# Nanobody design review: a laminin G domain protein from Planctomycetota

The target is a laminin G domain protein from Planctomycetota, and the chain shown may be one domain of it. Laminin G domains are typically beta sandwiches. The binder is a nanobody of 114 residues.

Target sequence: MPAYGRTMATLAMLILLLPTFAHAEEESPAKELETVAKDDFETNSKQWEFLDSDSWQYTVVNDRGILSQYVRESDYKPPHRSPLHVALLKEHAVSDFELTVSVRSTVEEYPHRDACLFFGYVDSAHFYYVHLGKLGDPHCNQIFIVNGADRKAISVTTTEGTPWDDEWHRVKIVRDVESGKIEIYFDDFKTPAMTAEDTTFKAGRVGVGSFDDCADWDDFELRGVPAEVAESAEAEK

Starting nanobody sequence: QVQLVETGGGLVQPGGSLRLSCTASGFTFSLYLMTWYRQAPGKQRELVAVINVDGSRSNYTDSVRGRFTISRDNTKNMVYLQMNSLKPEDTAVYYCNVHGGDSWGQGTQVTVSS

Structure prediction before any mutation:
Amino acid sequence: MPAYGRTMATLAMLILLLPTFAHAEEESPAKELETVAKDDFETNSKQWEFLDSDSWQYTVVNDRGILSQYVRESDYKPPHRSPLHVALLKEHAVSDFELTVSVRSTVEEYPHRDACLFFGYVDSAHFYYVHLGKLGDPHCNQIFIVNGADRKAISVTTTEGTPWDDEWHRVKIVRDVESGKIEIYFDDFKTPAMTAEDTTFKAGRVGVGSFDDCADWDDFELRGVPAEVAESAEAEK
Amino acid sequence: QVQLVETGGGLVQPGGSLRLSCTASGFTFSLYLMTWYRQAPGKQRELVAVINVDGSRSNYTDSVRGRFTISRDNTKNMVYLQMNSLKPEDTAVYYCNVHGGDSWGQGTQVTVSS
């Protein structure tokens, strides 16, 4: 199904003046979030900054451009225990947001096979990330914070694992800064796979990667409230 | 229309060497990450090596690191796997493919036995 279904006029009946029912469906499902960035990787990956620059490659799969993180080794050395493969969207920071992206694995299945998404990213010592792990445990398949120290799990709910594999899967993150809400969705956008509540970082950059694994990425979209990052990150030591 | 033809396999003694070749057609070769896989009898196909689009970077599964070298020639649409210090556990059918590709060639058999 096209993502931009524009099914207009389902209701035009007019005929019966009826209640311009056009007012009855006042459920603006869409938040007032604007599109901040999109990347379908059609020809390049120039919107992305790679902290581990030698692990990433724009390439083609089945006639579609994608971003591949294809080397498990990383030359990036974060100041605290946290993911070793990090691609950050250039030039954009957001407070409230919704992010969607497609991900797939390119390696054989094993319990801690992972992909990560980053948000509230202020600098290499201050950010959130979600770890999508095949098997859940205290160090896998969790929402984490890095706040001047080694990552710490902050999930309120999670699942026994994220069933990602070599087929494309959709991931969605929803963030509301005022309430502290963080929700992670995998394939089914009706019920969150993971939730957390945390107000430490009020804004930041977003990104994709993995802790120490490999993954391919496609069809990225960020909708959010554009923001400056500096002040909100300083609040906590 | 992706077509991949692997050659260069054979029977070799432990410690020996072989060089595999892959001829690719049906796509713009220089845009694709290329990978060698292998499949031993009764096992799943596993990744052996991957090389980036211009050949400047590669990576290997741990069991072959230091012994195998992947390379490519974009002017000839070819990928190679140089296999040194071969061990009996390297015995398998070897396949090349594009990264994430669904089309497979027939592979080339490598057998390492004394």

Residues are numbered sequentially along each chain, so nanobody positions may differ from standard antibody schemes. Structures and outcomes alike are computed, not measured, and no binding was tested.

The site combines strand residues (Q57 to V61, S68, R104 and D216) with loop residues (D54, N62, Y70 to E73 and T106 to E109). It offers greasy surface at V60, V61 and V71, an aromatic ring at Y70, and acidic side chains at D54, E73, E108 and D216.

In the starting model, CDR1 of the binder lay along target residues T59 and V60. CDR2 covered Y70 and V71, with binder R57 paired to target D54. Binder R65, in the framework, paired with target E73, and H99 in CDR3 reached target T106 and D216. Each variant below was compared with the template, meaning the best design so far.

## Y32N + L33Y

Both mutations fell in CDR1. Y32 rested against target V60. L33 sat against Q57, T59 and Y70, and its backbone hydrogen-bonded to T59.

The variant, modelled in complex with the target, was seemingly a much weaker binder, so the template stayed. The model gave no reliable placement, leaving no new contacts to read. One possible reason is that asparagine offers V60 less greasy surface than tyrosine, but the two mutations cannot be separated.

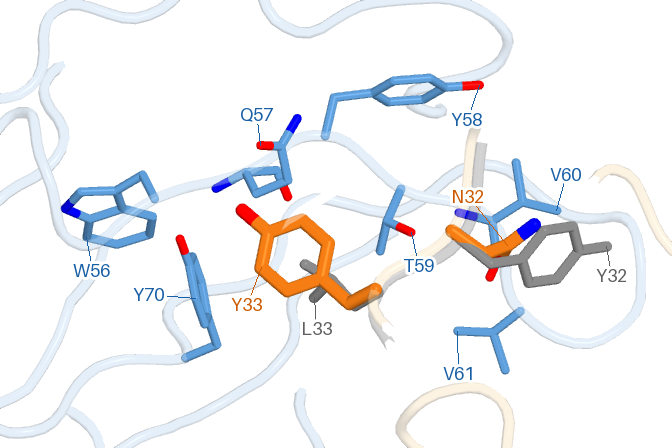
Y32N + L33Y laid onto the earlier design's pose, near target W56, Q57, Y58, T59, V60, V61 and Y70; old side chains are gray, new ones orange and target residues blue. Dashes in these pictures mark polar contacts in a single prediction; the text counts only contacts that most of the models share.

## Y32W + D102G

Y32 again covered target V60, while D102 in CDR3 made only slight contact with N62. The variant put a larger aromatic at 32 and removed the charged side chain at 102.

Model output for this pair was strongly impaired binding to the target, and the template was kept. No dependable pose came back. Tryptophan's extra bulk may have been hard to fit beside V60, though the loss of D102 could equally have contributed.

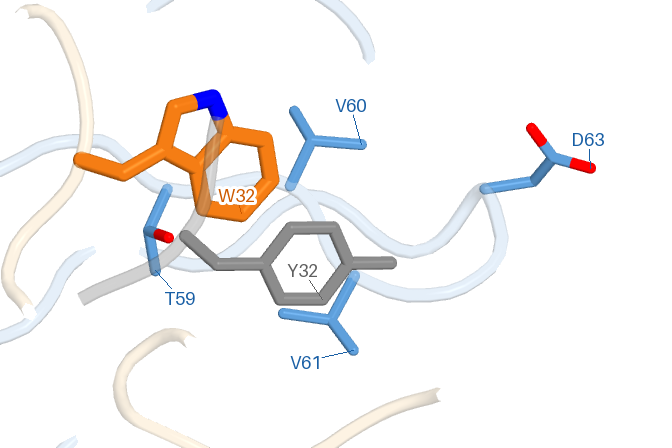
Close-up of Y32W with target T59, V60, V61 and D63.

## G100Y

G100, in CDR3, lightly touched target V61, N62 and R104. The mutation replaced the smallest residue with a large aromatic one.

G100Y was predicted to make binding much weaker, and the template did not change. The interface could not be modelled with confidence. Since glycine had so little contact to lose, the likelier problem is the added bulk in a tight spot.

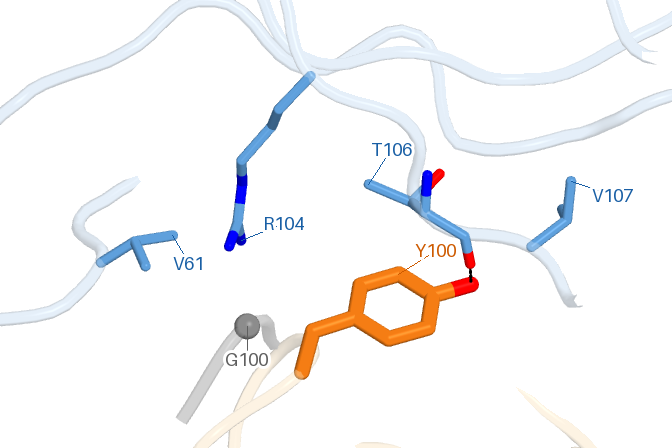
Close-up of G100Y with target V61, R104, T106 and V107.

## L33I

L33 sat at the center of the CDR1 contact, against target Q57, T59 and Y70, with its backbone bonded to T59. Isoleucine is equally greasy but branches closer to the backbone.

The variant was, by prediction, a stronger binder, and I33 was carried forward. It kept every contact listed for L33, including the backbone hydrogen bond. The contacts therefore do not explain the gain; a better fit of the branched side chain is only a possibility.

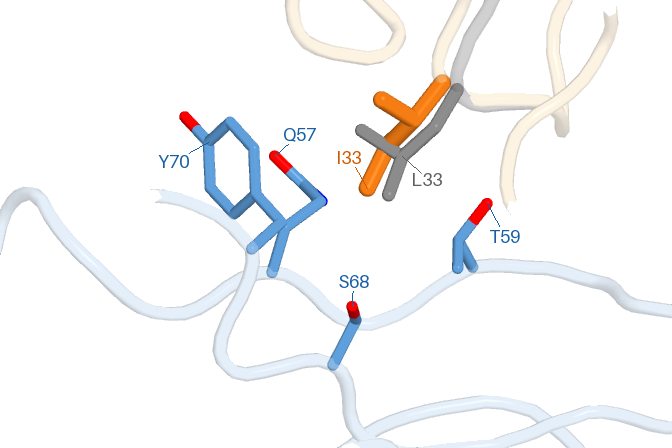
Close-up of L33I with target Q57, T59, S68 and Y70.

## N52K

N52, in CDR2, lay against the ring of target Y70. Lysine brought a longer side chain and a positive charge.

Model output for N52K was strongly impaired binding to the target, so the template with I33 remained. The predicted complex was too uncertain to show what K52 touched. Length and charge may both have suited this spot next to Y70 poorly, and this variant does not tell them apart.

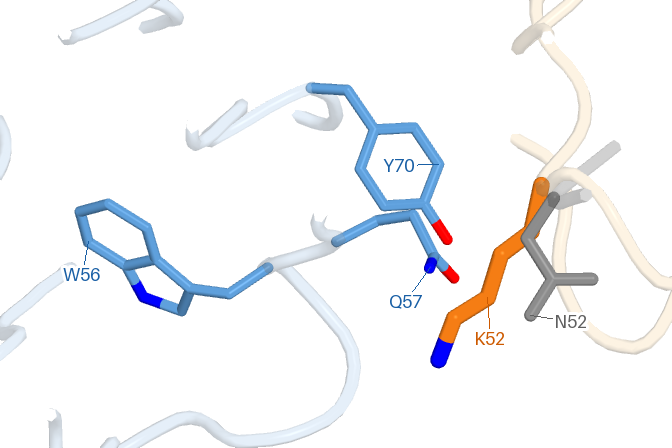
Close-up of N52K with target W56, Q57 and Y70.

## I33T + R57S

I33 held the L33 contacts with target Q57, T59 and Y70. R57, in CDR2, lay against D54 and formed a salt bridge with it. The variant made position 33 more polar and removed the positive charge at 57.

Together the mutations were predicted to make binding much weaker, and neither was kept. No trustworthy interface emerged. Less greasy surface at 33 and a lost charge pair at 57 are both plausible causes, and they were not tested apart here.

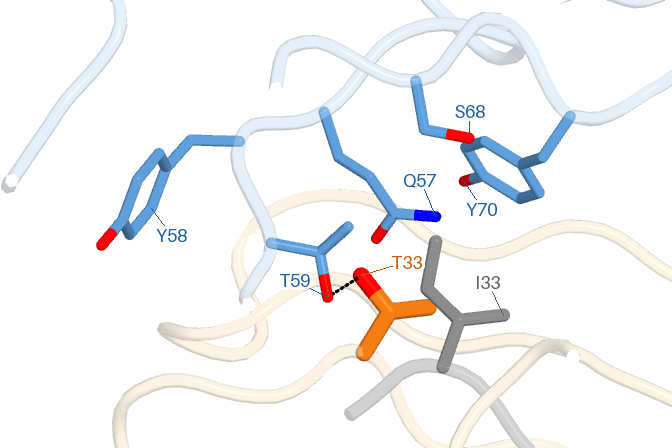
Close-up of I33T with target Q57, Y58, T59, S68 and Y70.

## L31G

L31, in CDR1, rested its side chain on target V60, while its backbone hydrogen-bonded to T59 and V60. Glycine removed the side chain.

The variant was seemingly a weaker binder in the model, a plain loss rather than a large one, and L31 stayed. G31 kept the backbone bond to T59 but lost its contacts with V60. Elsewhere, binder N59 lost its hydrogen bond to target E73, while G100 gained a backbone bond to R104. The likely reason is that glycine has no side chain to cover V60.

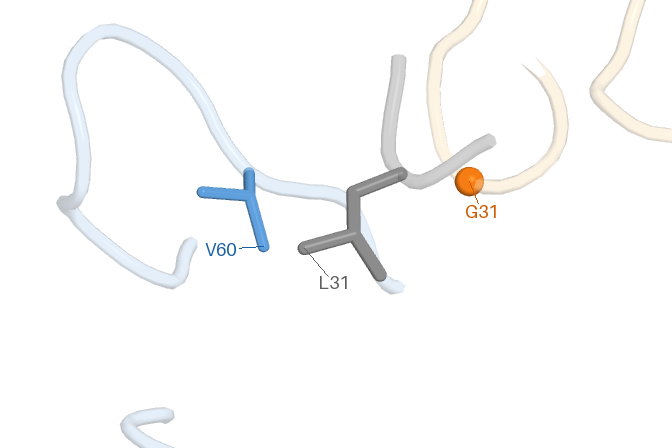
Close-up of L31G with target V60.

## I33Y + V50F

I33 still sat against target Q57, T59 and Y70. V50, in CDR2, touched Y70 from the neighboring loop. Both mutations introduced larger aromatic side chains.

Model output was strongly impaired binding to the target, and both old residues were retained. The model could not place the variant convincingly. Added bulk on two sides of Y70 may have crowded the contact, but either mutation alone could be responsible.

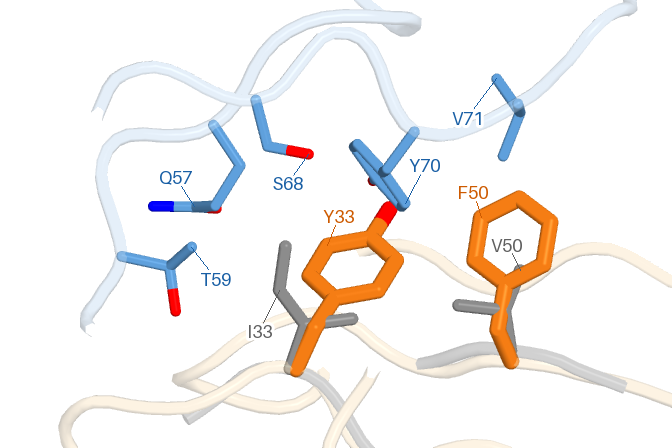
I33Y + V50F laid onto the earlier design's pose, with target Q57, T59, S68, Y70 and V71.

## Y32F

Y32 covered target V60, with no hydrogen bond listed. Phenylalanine keeps the ring and loses only the hydroxyl.

Y32F was predicted to make binding much weaker, and Y32 stayed in the template. The new contacts could not be read from the uncertain model. The result hints that a polar group matters here, but the listed contacts do not account for so large a drop.

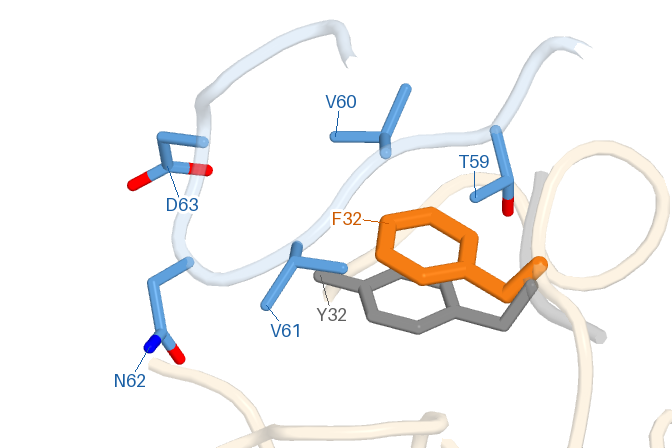
Close-up of Y32F with target T59, V60, V61, N62 and D63.

## Y32H + N59D

Y32 touched target V60. N59, in CDR2, lay against V71 and hydrogen-bonded to E73. Histidine is a smaller, more polar aromatic, while aspartate brought a negative charge close to the acidic E73.

The variant was, by prediction, a stronger binder, and both mutations were carried forward. H32 still covered V60 and added a side-chain hydrogen bond to its backbone. D59 kept V71 and bonded to the backbone of R72, despite the like charge of E73. Binder V98 now touched V61, while R65 lost its salt bridge with E73. The new polar bonds may have helped, but the gain belongs to the pair.

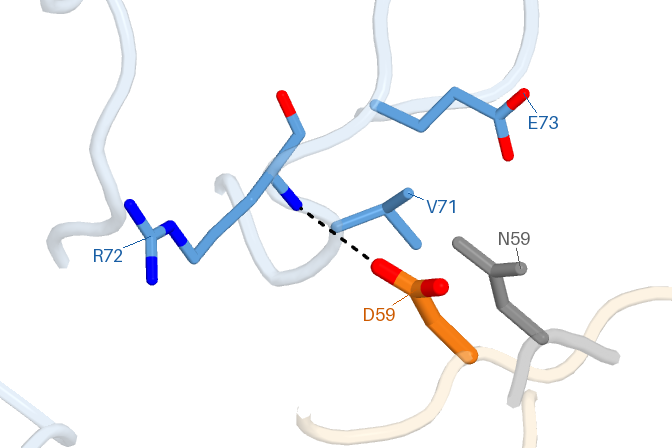
Close-up of N59D with target V71, R72 and E73.

## V50Y + V98R

V50 lay against target Y70, and V98, in CDR3, against V61. The variant put a large aromatic at 50 and a long, positively charged residue at 98.

Model output was strongly impaired binding to the target, and the template was unchanged. No clear interface was recovered. A charged side chain is a poor match for greasy V61, and tyrosine may be too large at 50, but the effects remain tangled.

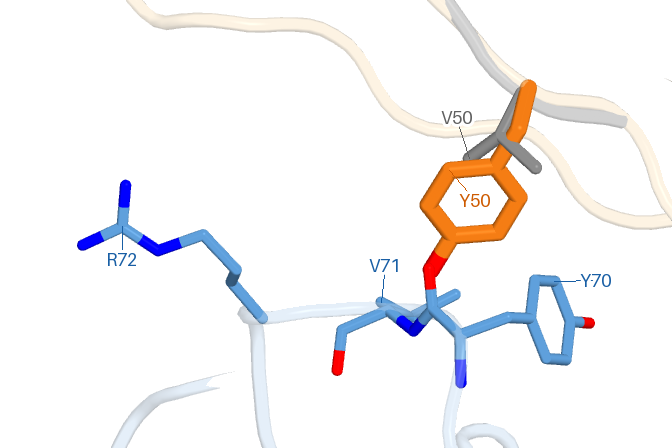
V50Y laid onto the earlier design's pose, with target Y70, V71 and R72.

## N52R

In the current template, N52 both touched target Y70 and hydrogen-bonded to it. Arginine offered a longer, positively charged alternative.

N52R was predicted to make binding much weaker, and N52 stayed. The model did not commit to a usable pose. As with lysine, length or charge probably disrupted the compact polar contact with Y70.

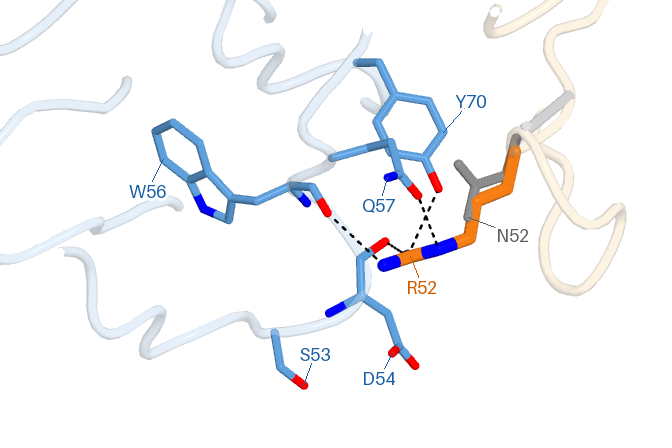
Close-up of N52R with target S53, D54, W56, Q57 and Y70.

## R57F

R57 now lay against target V71, formed a salt bridge with E73 and hydrogen-bonded to the backbone of D54. Phenylalanine replaced that charge with a greasy ring.

The variant was seemingly a much weaker binder in the model, so R57 was kept. F57 touched D54 and V71, but the whole pose shifted, and D59 lost its bond to the backbone of R72. The likely reason is that phenylalanine cannot replace arginine's charge beside acidic residues.

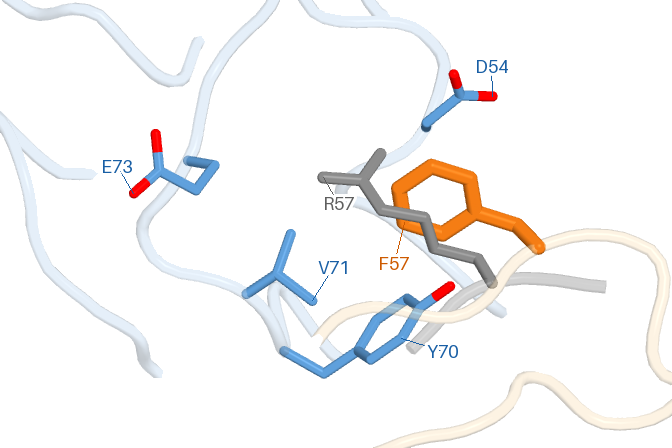
Close-up of R57F with target D54, Y70, V71 and E73.

## V98N

V98 rested on target V61. Asparagine is similar in size but polar, trading a greasy contact for a weaker match.

Model output for V98N was improved binding to the target, and N98 joined the template. N98 itself made only slight contact with V61. The gains lay in the framework: Y37 bonded to the backbone of T106, E46 touched E108, and the backbone of L47 bonded to E108. H99 lost its bond to T106. A small shift favoring the framework may explain the gain, since N98's own contacts do not.

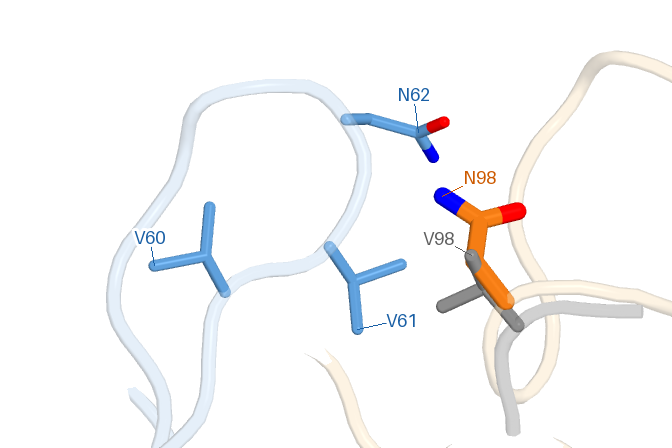
Close-up of V98N with target V60, V61 and N62.

## H99W

H99, in CDR3, hydrogen-bonded to target S68 and D216, touched T106, and bonded through its backbone to R104. Tryptophan offered a much larger aromatic surface.

H99W was predicted to make binding weaker, a plain loss, and H99 stayed. W99 kept those hydrogen bonds and added contacts with V61, Y70 and D216. R57 also regained its salt bridge with E73. However, Y37 lost its bond to T106, and Q44 lost its contacts with E108 and E109. The larger side chain may have cost more at the framework than it gained locally.

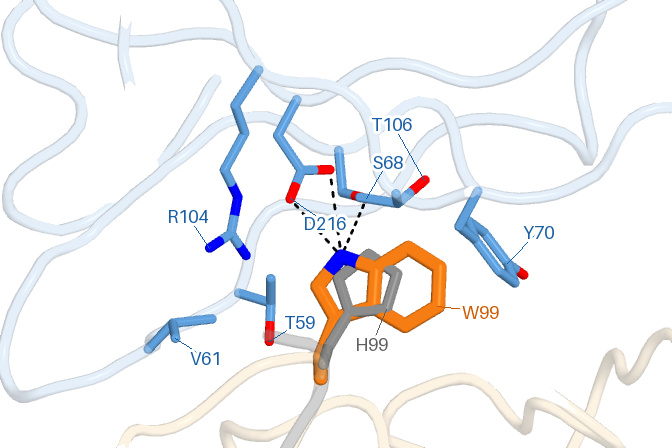
Close-up of H99W with target T59, V61, S68, Y70, R104, T106 and D216.

## D59K

D59 lay against target V71 and bonded to the backbone of R72, with its charge close to that of E73. Lysine reversed the charge.

The variant was, by prediction, a much weaker binder, and D59 was kept. K59 touched V71 and E73 and formed the expected salt bridge with E73, but Q44 and E46 lost their contacts with E108 and E109. The local contacts do not explain the result; the lost framework contacts may be part of it.

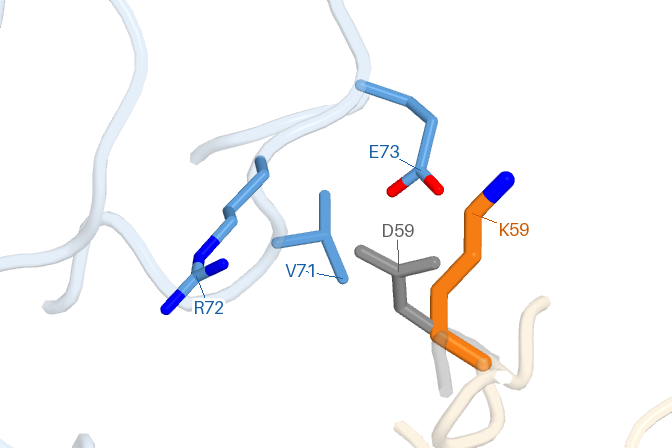
Close-up of D59K with target V71, R72 and E73.

## The best design

The overall best was the V98N variant, which carries Y32H, L33I, N59D and V98N. It was predicted to be far better than the starting design, with a confidently modelled interface.

Final nanobody sequence: QVQLVETGGGLVQPGGSLRLSCTASGFTFSLHIMTWYRQAPGKQRELVAVINVDGSRSDYTDSVRGRFTISRDNTKNMVYLQMNSLKPEDTAVYYCNNHGGDSWGQGTQVTVSS

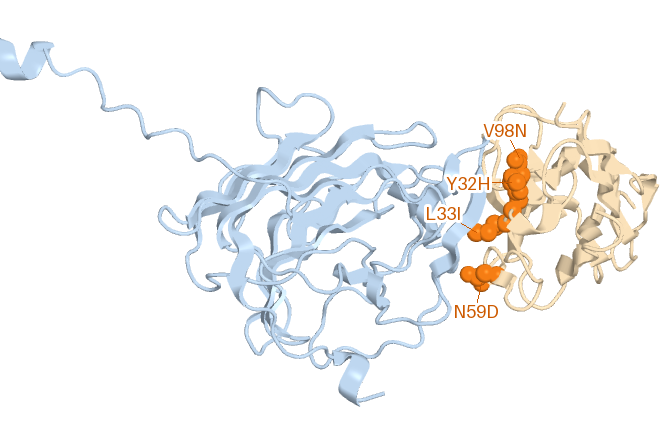
The whole final complex, with the target in pale blue, the binder in pale orange and the side chains that differ from the start as orange spheres.

## What this target wants from a binder

The predictions favor a CDR1 that lies along T59 and V60. Position 31 needs a greasy side chain such as leucine to cover V60. At 32, histidine did well, though only alongside N59D; phenylalanine failed alone. Position 33 favors isoleucine over leucine, while tyrosine and threonine appeared only in losing pairs.

Around Y70, keep V50 and N52. Lysine and arginine both failed at 52, so avoid long, charged side chains there. Larger aromatics at 50 are doubtful, having been tried only in pairs. At 57, arginine is favored over phenylalanine. At 59, aspartate is favored over lysine, even though lysine can pair with E73: a new salt bridge does not guarantee a better prediction.

In CDR3, keep glycine at 100 and histidine at 99, and avoid large aromatics at both. Position 98 favors small, polar asparagine over valine. Finally, protect the framework contacts of Y37, Q44, E46 and L47 with T106, E108 and E109; a mutation that looks good locally may disturb them.